Student: The target is the N,N-dimethylformamidase alpha subunit from Sphingomonadales, possibly just one domain of it. Its site is an exposed strand with neighbouring loops and helices.

The target sequence is MQYPQAIRDRQADYVFMFDRRLAQKLATTITERMIEEHRRKPLGQHSDALERVLNFFRRGGLAGKVGIFQPDPARPVYRLIRFPGVRGGSATIIDGEPATSLAEAHHAAFLQRIADLNAQLAGDEA

The starting minibinder, 74 residues long, is GPSPFRIVVEEDPDDPDDWIFEVLDRDGNVLLRVRGLPDVIIQGPDSITLTFHDPDRGTYSLVVTLDGRFRRFQ

How do they meet?

Tutor: Every structure here is a computer model, and every effect on binding is predicted from those models rather than measured. Binder strand 4 pairs with the target strand, with D39, I41 and Q43 making backbone hydrogen bonds to the stretch from target I68 to Q70. Binder V9, F21, L37, P38 and I41 gather around target F83, while binder E10 and E22 form salt bridges with target R87.

Student: What does I41W do in strand 4?

Tutor: The variant ranks lower than the starting design, which remains the template, the best design so far. Isoleucine rests against target F69 and F83. Tryptophan keeps the backbone bonds and target F69, but trades target F83 for I81 and A91 as the binder shifts. Its ring may be too bulky for the original fit.

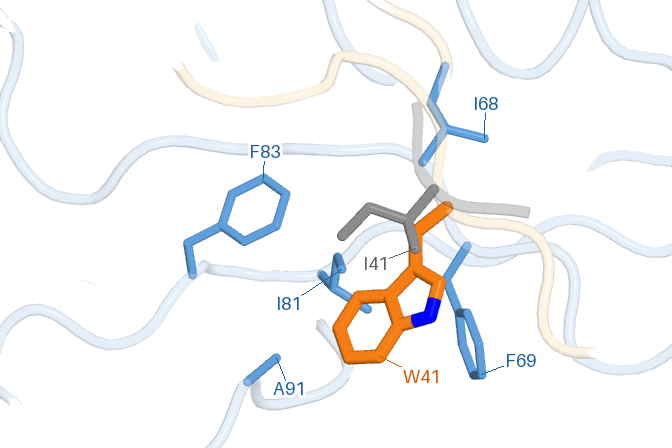
Binder edit I41W is shown near target F69, I81, F83 and A91, with the old side chain gray, the new one orange and target residues blue. In every panel, a dashed line is a polar contact in that particular model; the discussion ignores those that don't recur across predictions.

Student: And the loop edits D17E and L37I together?

Tutor: Predicted binding is reduced. The binder moves, and its longer acid at 17 meets target M17 instead of F16. At 37, isoleucine keeps target F83 but loses K65, perhaps because it branches closer to the backbone than leucine. Either edit could be responsible.

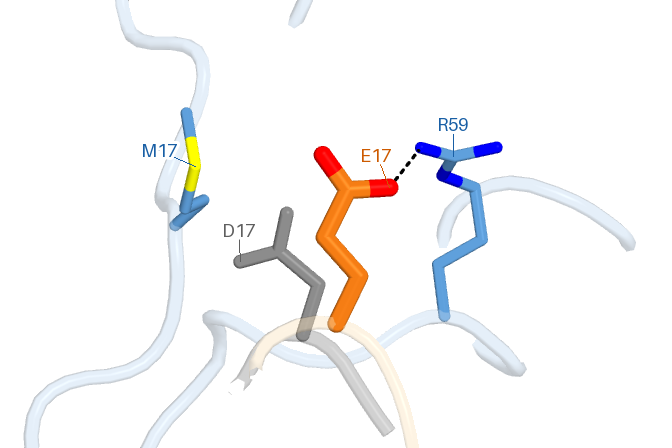
D17E is shown near target M17 and R59, with the old binder laid onto the new pose.

Student: What about D56E, also in a loop?

Tutor: Predicted binding is essentially unchanged, and the template stays. Although the binder shifts, neither acid has a lasting contact with the target, which may be why the extra length matters little.

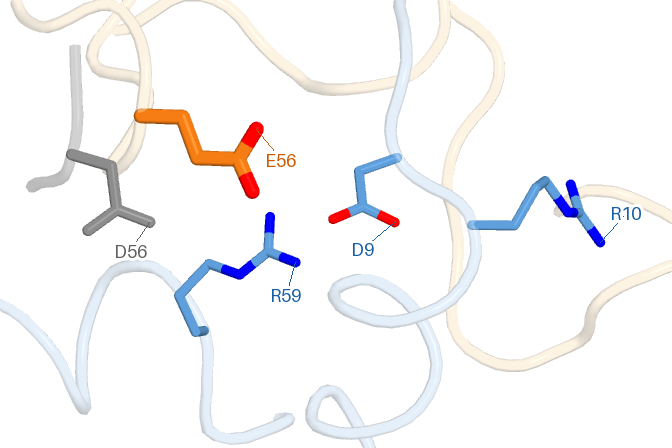
D56E is shown with target D9, R10 and R59.

Student: How does P38N fare, just before strand 4?

Tutor: It ranks far lower. Proline lies against target F83, but the asparagine variant cannot be placed reliably, so its contacts are unknown. Proline plausibly supplies both a nonpolar surface and a rigid lead-in to the pairing strand.

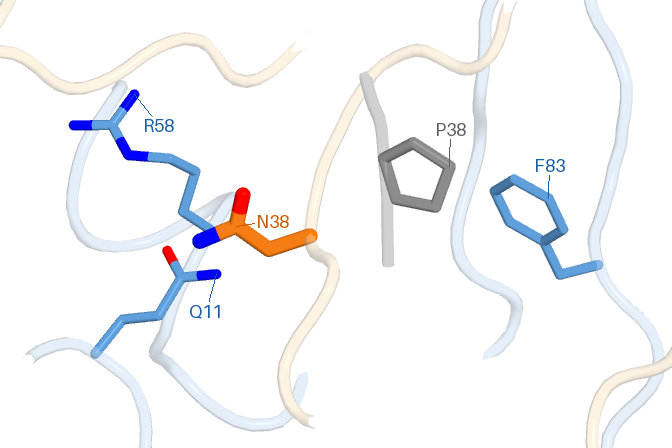
P38N is laid onto the earlier design's pose, near target Q11, R58 and F83.

Student: What happens with the loop edit D17L?

Tutor: The predicted effect is positive, and this variant becomes the template. Aspartate lies against target F16, whereas leucine meets target V15 in a shifted pose. A nonpolar side chain may suit that hydrophobic stretch better than an acid, which is costly to remove from water.

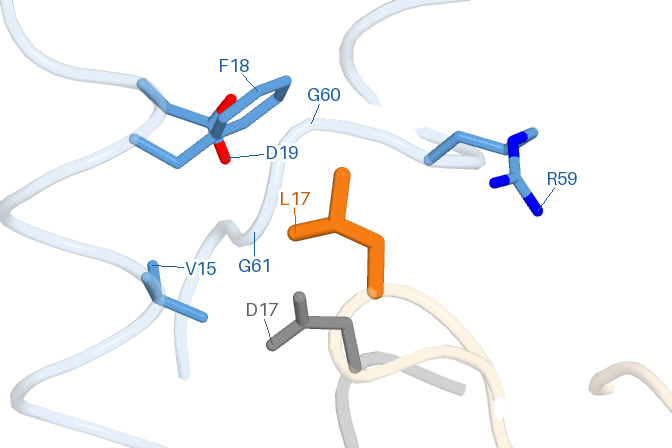
D17L is shown near target V15, F18 and R59, with the old binder laid onto the new pose.

Student: What of H53Q in strand 5, with G44W and P55L in loops?

Tutor: The modelled interaction gets weaker. Tryptophan covers target P73, which glycine only grazes, and binder Q43 gains target P71. Glutamine hydrogen-bonds to target R58 where histidine rests against it. At 55, proline brushes target N55 and R58, and leucine only N55. These contacts, mostly gains, do not explain the decline.

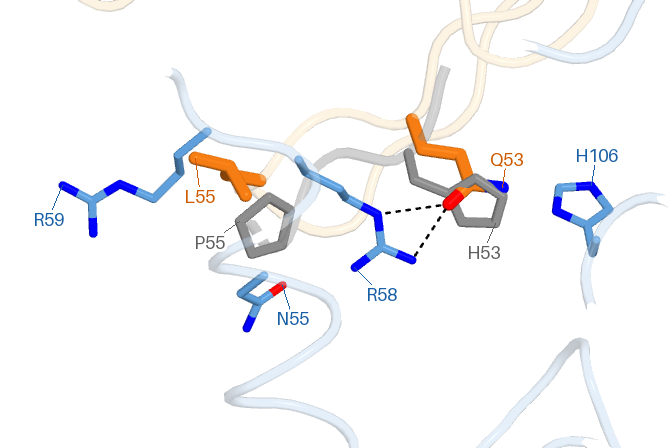
H53Q and P55L are shown with target N55, R58, R59 and H106.

Student: How does I41V compare with the template?

Tutor: It ranks lower. Valine preserves the backbone bonds to target I68 and Q70 and still touches target F69 and F83. Being a carbon smaller, it probably fills the space between those rings less fully. Taken with tryptophan, this suggests a narrow size preference.

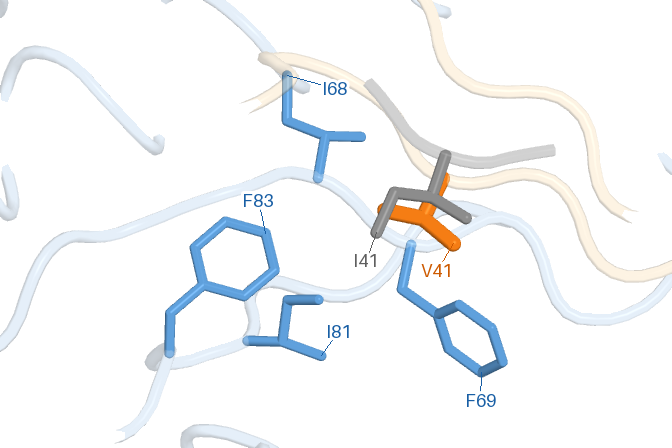
I41V is shown among target I68, F69, I81 and F83.

Student: And V9Q in strand 1?

Tutor: The predicted effect is negative. Glutamine keeps valine's contact with target F83, reaches target P84 and hydrogen-bonds to its backbone. That bond may not repay the cost of putting a polar amide in a nonpolar cluster.

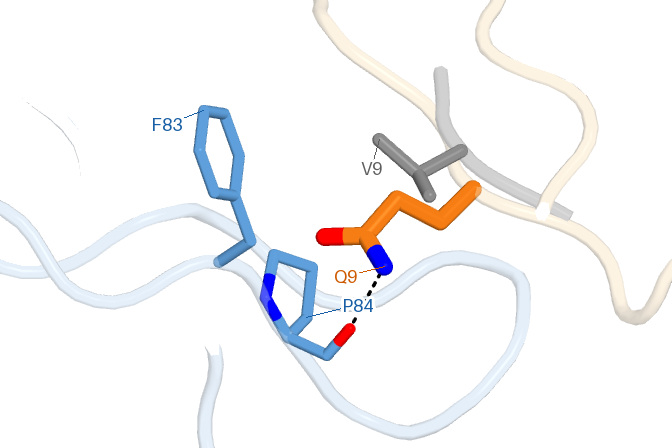
V9Q is shown beside target F83 and P84.

Student: What comes of E11P in strand 1 with I42T in strand 4?

Tutor: Predicted binding is improved, and both edits join the template. Like isoleucine, threonine lies against target Q70 and P73, but it adds a hydrogen bond to Q70. Neither residue at 11 holds a steady contact. Elsewhere, binder Q43 gains target P71, and binder H53 gains target L43 and H106. Threonine's hydroxyl is an appealing explanation, but proline could also help by restricting the backbone.

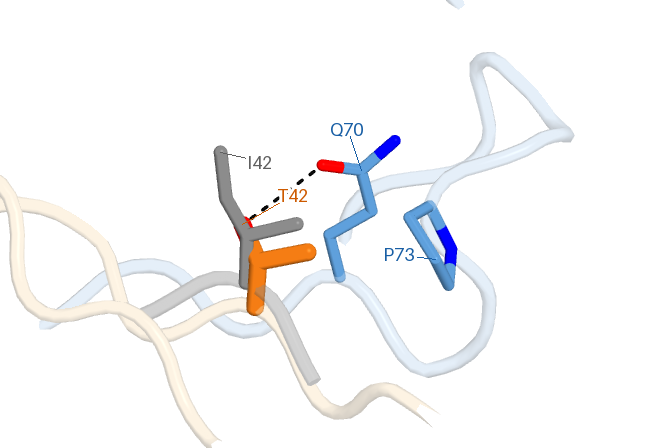
I42T is shown beside target Q70 and P73.

Student: How about V8R and E10F in strand 1, plus the loop edit D18P?

Tutor: That variant ranks lower. Phenylalanine gives up binder E10's salt bridge to target R87, while arginine replaces an unengaged valine and brings a positive charge beside that same residue. Proline removes binder D18's bridge to target R59. Binder D15 loses its bridge there too, and binder P55 leaves target R58. Poorer charge pairing is a likely cause, though no edit is isolated.

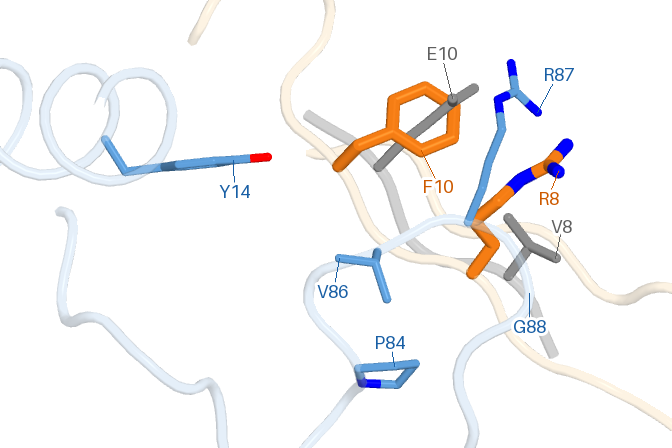
E10F and V8R are shown near target Y14, P84, V86 and R87.

Student: What do the loop edits D15E and L37V do alongside I41E?

Tutor: Predicted binding is greatly reduced. Position 15 loses its salt bridge to target R59, and position 37 keeps target F83 but loses K65. Glutamate at 41 retains the backbone bonds and target F69, yet leaves F83. Binder V9, P38 and Q43 also lose contacts, although binder D39 gains target H106. A charge among the aromatic rings is a plausible culprit, but the other edits may contribute.

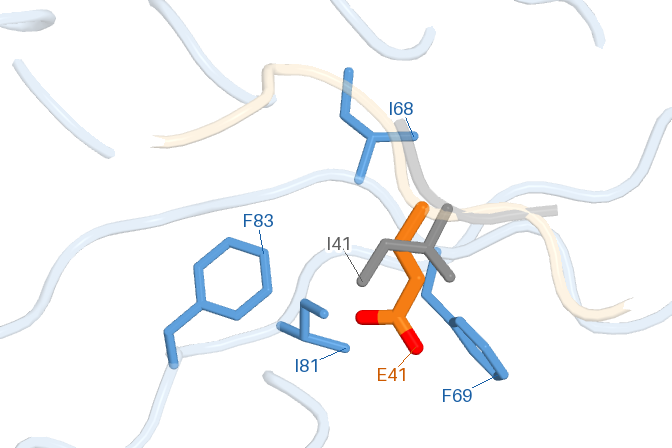
I41E is shown among target I68, F69, I81 and F83.

Student: And I41D alone?

Tutor: The predicted effect is strongly negative. Isoleucine sits against target F69 and F83, whereas the aspartate variant has no dependable placement from which to read contacts. This single edit supports the inference that a short, charged side chain suits that nonpolar surface poorly.

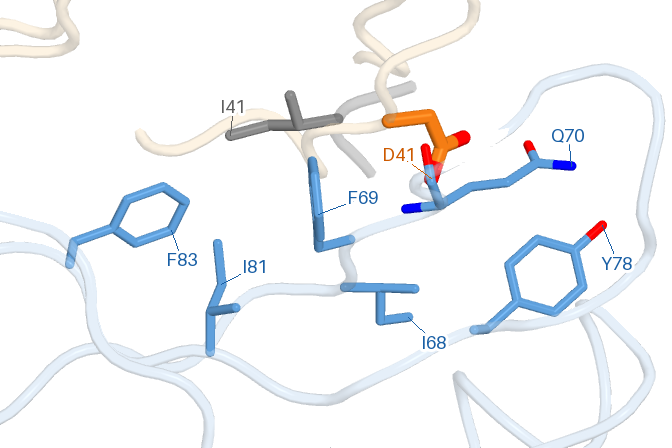
I41D is laid onto the earlier design's pose, near target I68, F69, Q70 and F83.

Student: What about V8A in strand 1, H53I in strand 5 and the loop edit R57E?

Tutor: The modelled interaction gets stronger, making this the template. Alanine meets target R87, where valine has no steady contact. Isoleucine only skims target L43, R58 and H106, while histidine sits against L43 and H106. Position 57 stays unengaged, and binder P16 and L17 gain target M17. Swapping arginine for glutamate might suit this arginine-rich site, but the contacts single out no edit.

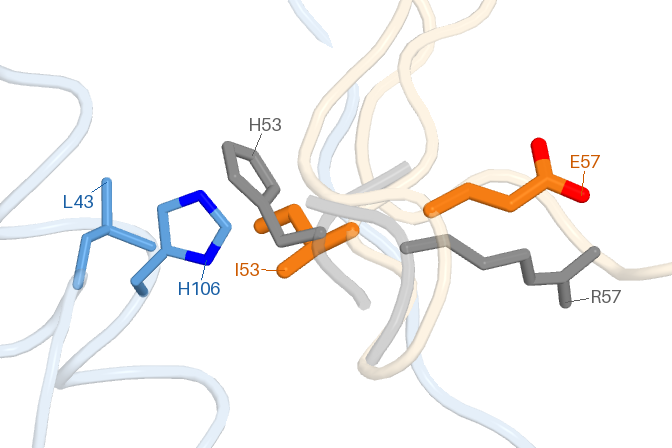
H53I and R57E are shown with target L43 and H106.

Student: What follows from W19M in strand 2, with V40W and Q43F in strand 4?

Tutor: The variant ranks far lower. Position 19 leaves target G85 for glancing contact with target G60 and K65. The new rings keep their predecessors' partners: target I68 and L102 at 40, and target F69 and Q70 at 43. However, the binder shifts and its D39 loses the backbone bond to target I68. Binder P38 leaves target F83, and binder I7 replaces V9 against target P84. The added bulk may pry at the strand pairing.

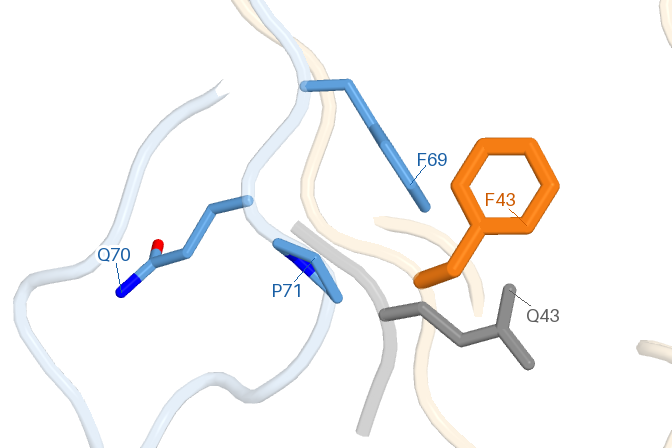
Q43F is shown beside target F69, Q70 and P71.

Student: And W19Y with V40G?

Tutor: The modelled interaction gets much weaker. In a shifted pose, tyrosine meets target K65 instead of G85. Glycine loses valine's contact with target L102 and hardly reaches I68. Binder L17 and P55 also part from target M17 and R58, respectively. Glycine probably leaves a gap and loosens the strand, though losing tryptophan may matter too.

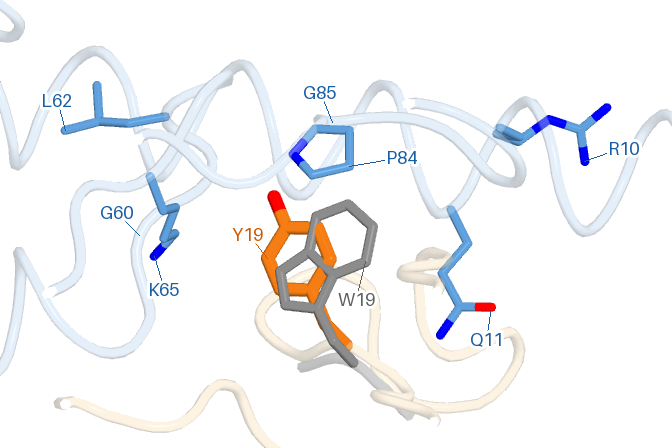
W19Y is shown near target G60, K65, P84 and G85.

Student: What about the loop edit D18E, with L24T in strand 2 and D39N in strand 4?

Tutor: Predicted binding is about the same, so the template stays. Aspartate at 18 brushes target Y14 and R59, and glutamate only R59. Threonine drops leucine's faint touch on target R87. Asparagine keeps the bond to target I68, which runs through the backbone and so may tolerate a similar side chain.

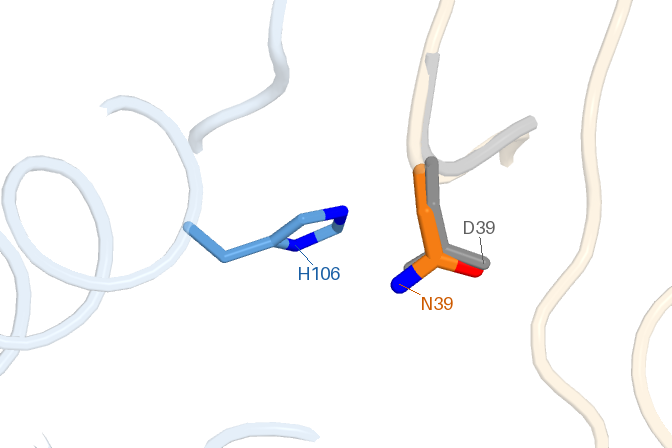
D39N is shown with target H106.

Student: Where does that leave the design?

Tutor: The best overall carries V8A, E11P, D17L, I42T, H53I and R57E, and it ranks far higher than the start, with a confidently predicted interface.

Its sequence is GPSPFRIAVEPDPDDPLDWIFEVLDRDGNVLLRVRGLPDVITQGPDSITLTFIDPDEGTYSLVVTLDGRFRRFQ

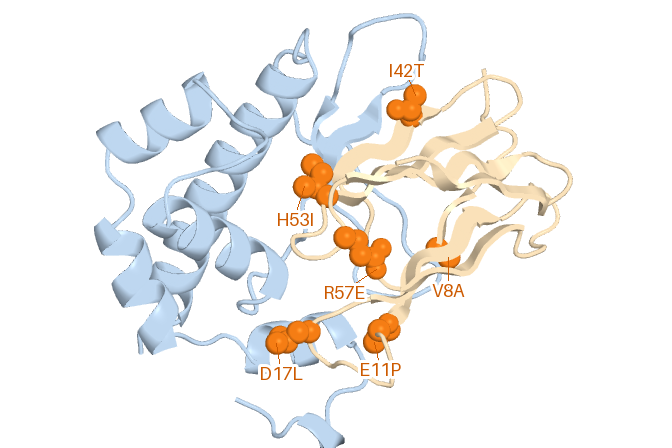
The whole final complex shows the target in pale blue and the binder in pale orange, with side chains that differ from the start as orange spheres.

Student: What does this target want from a binder?

Tutor: The predictions favor a strand paired with target I68 to Q70, backed by a nonpolar cluster around target F69 and F83. The clearest evidence comes from single binder edits: isoleucine at 41 outranks larger, smaller and acidic replacements, proline at 38 outranks asparagine, valine at 9 outranks glutamine, and leucine at 17 outranks aspartate.

Less certainly, because the edits come in groups, they favor a binder with valine at 40, tryptophan at 19, a hydrogen-bonding threonine at 42, and acids at 10 and 15 facing target R87 and R59. They disfavor polar groups in the nonpolar cluster, big rings or glycine in the pairing strand, and positive charge beside target R87.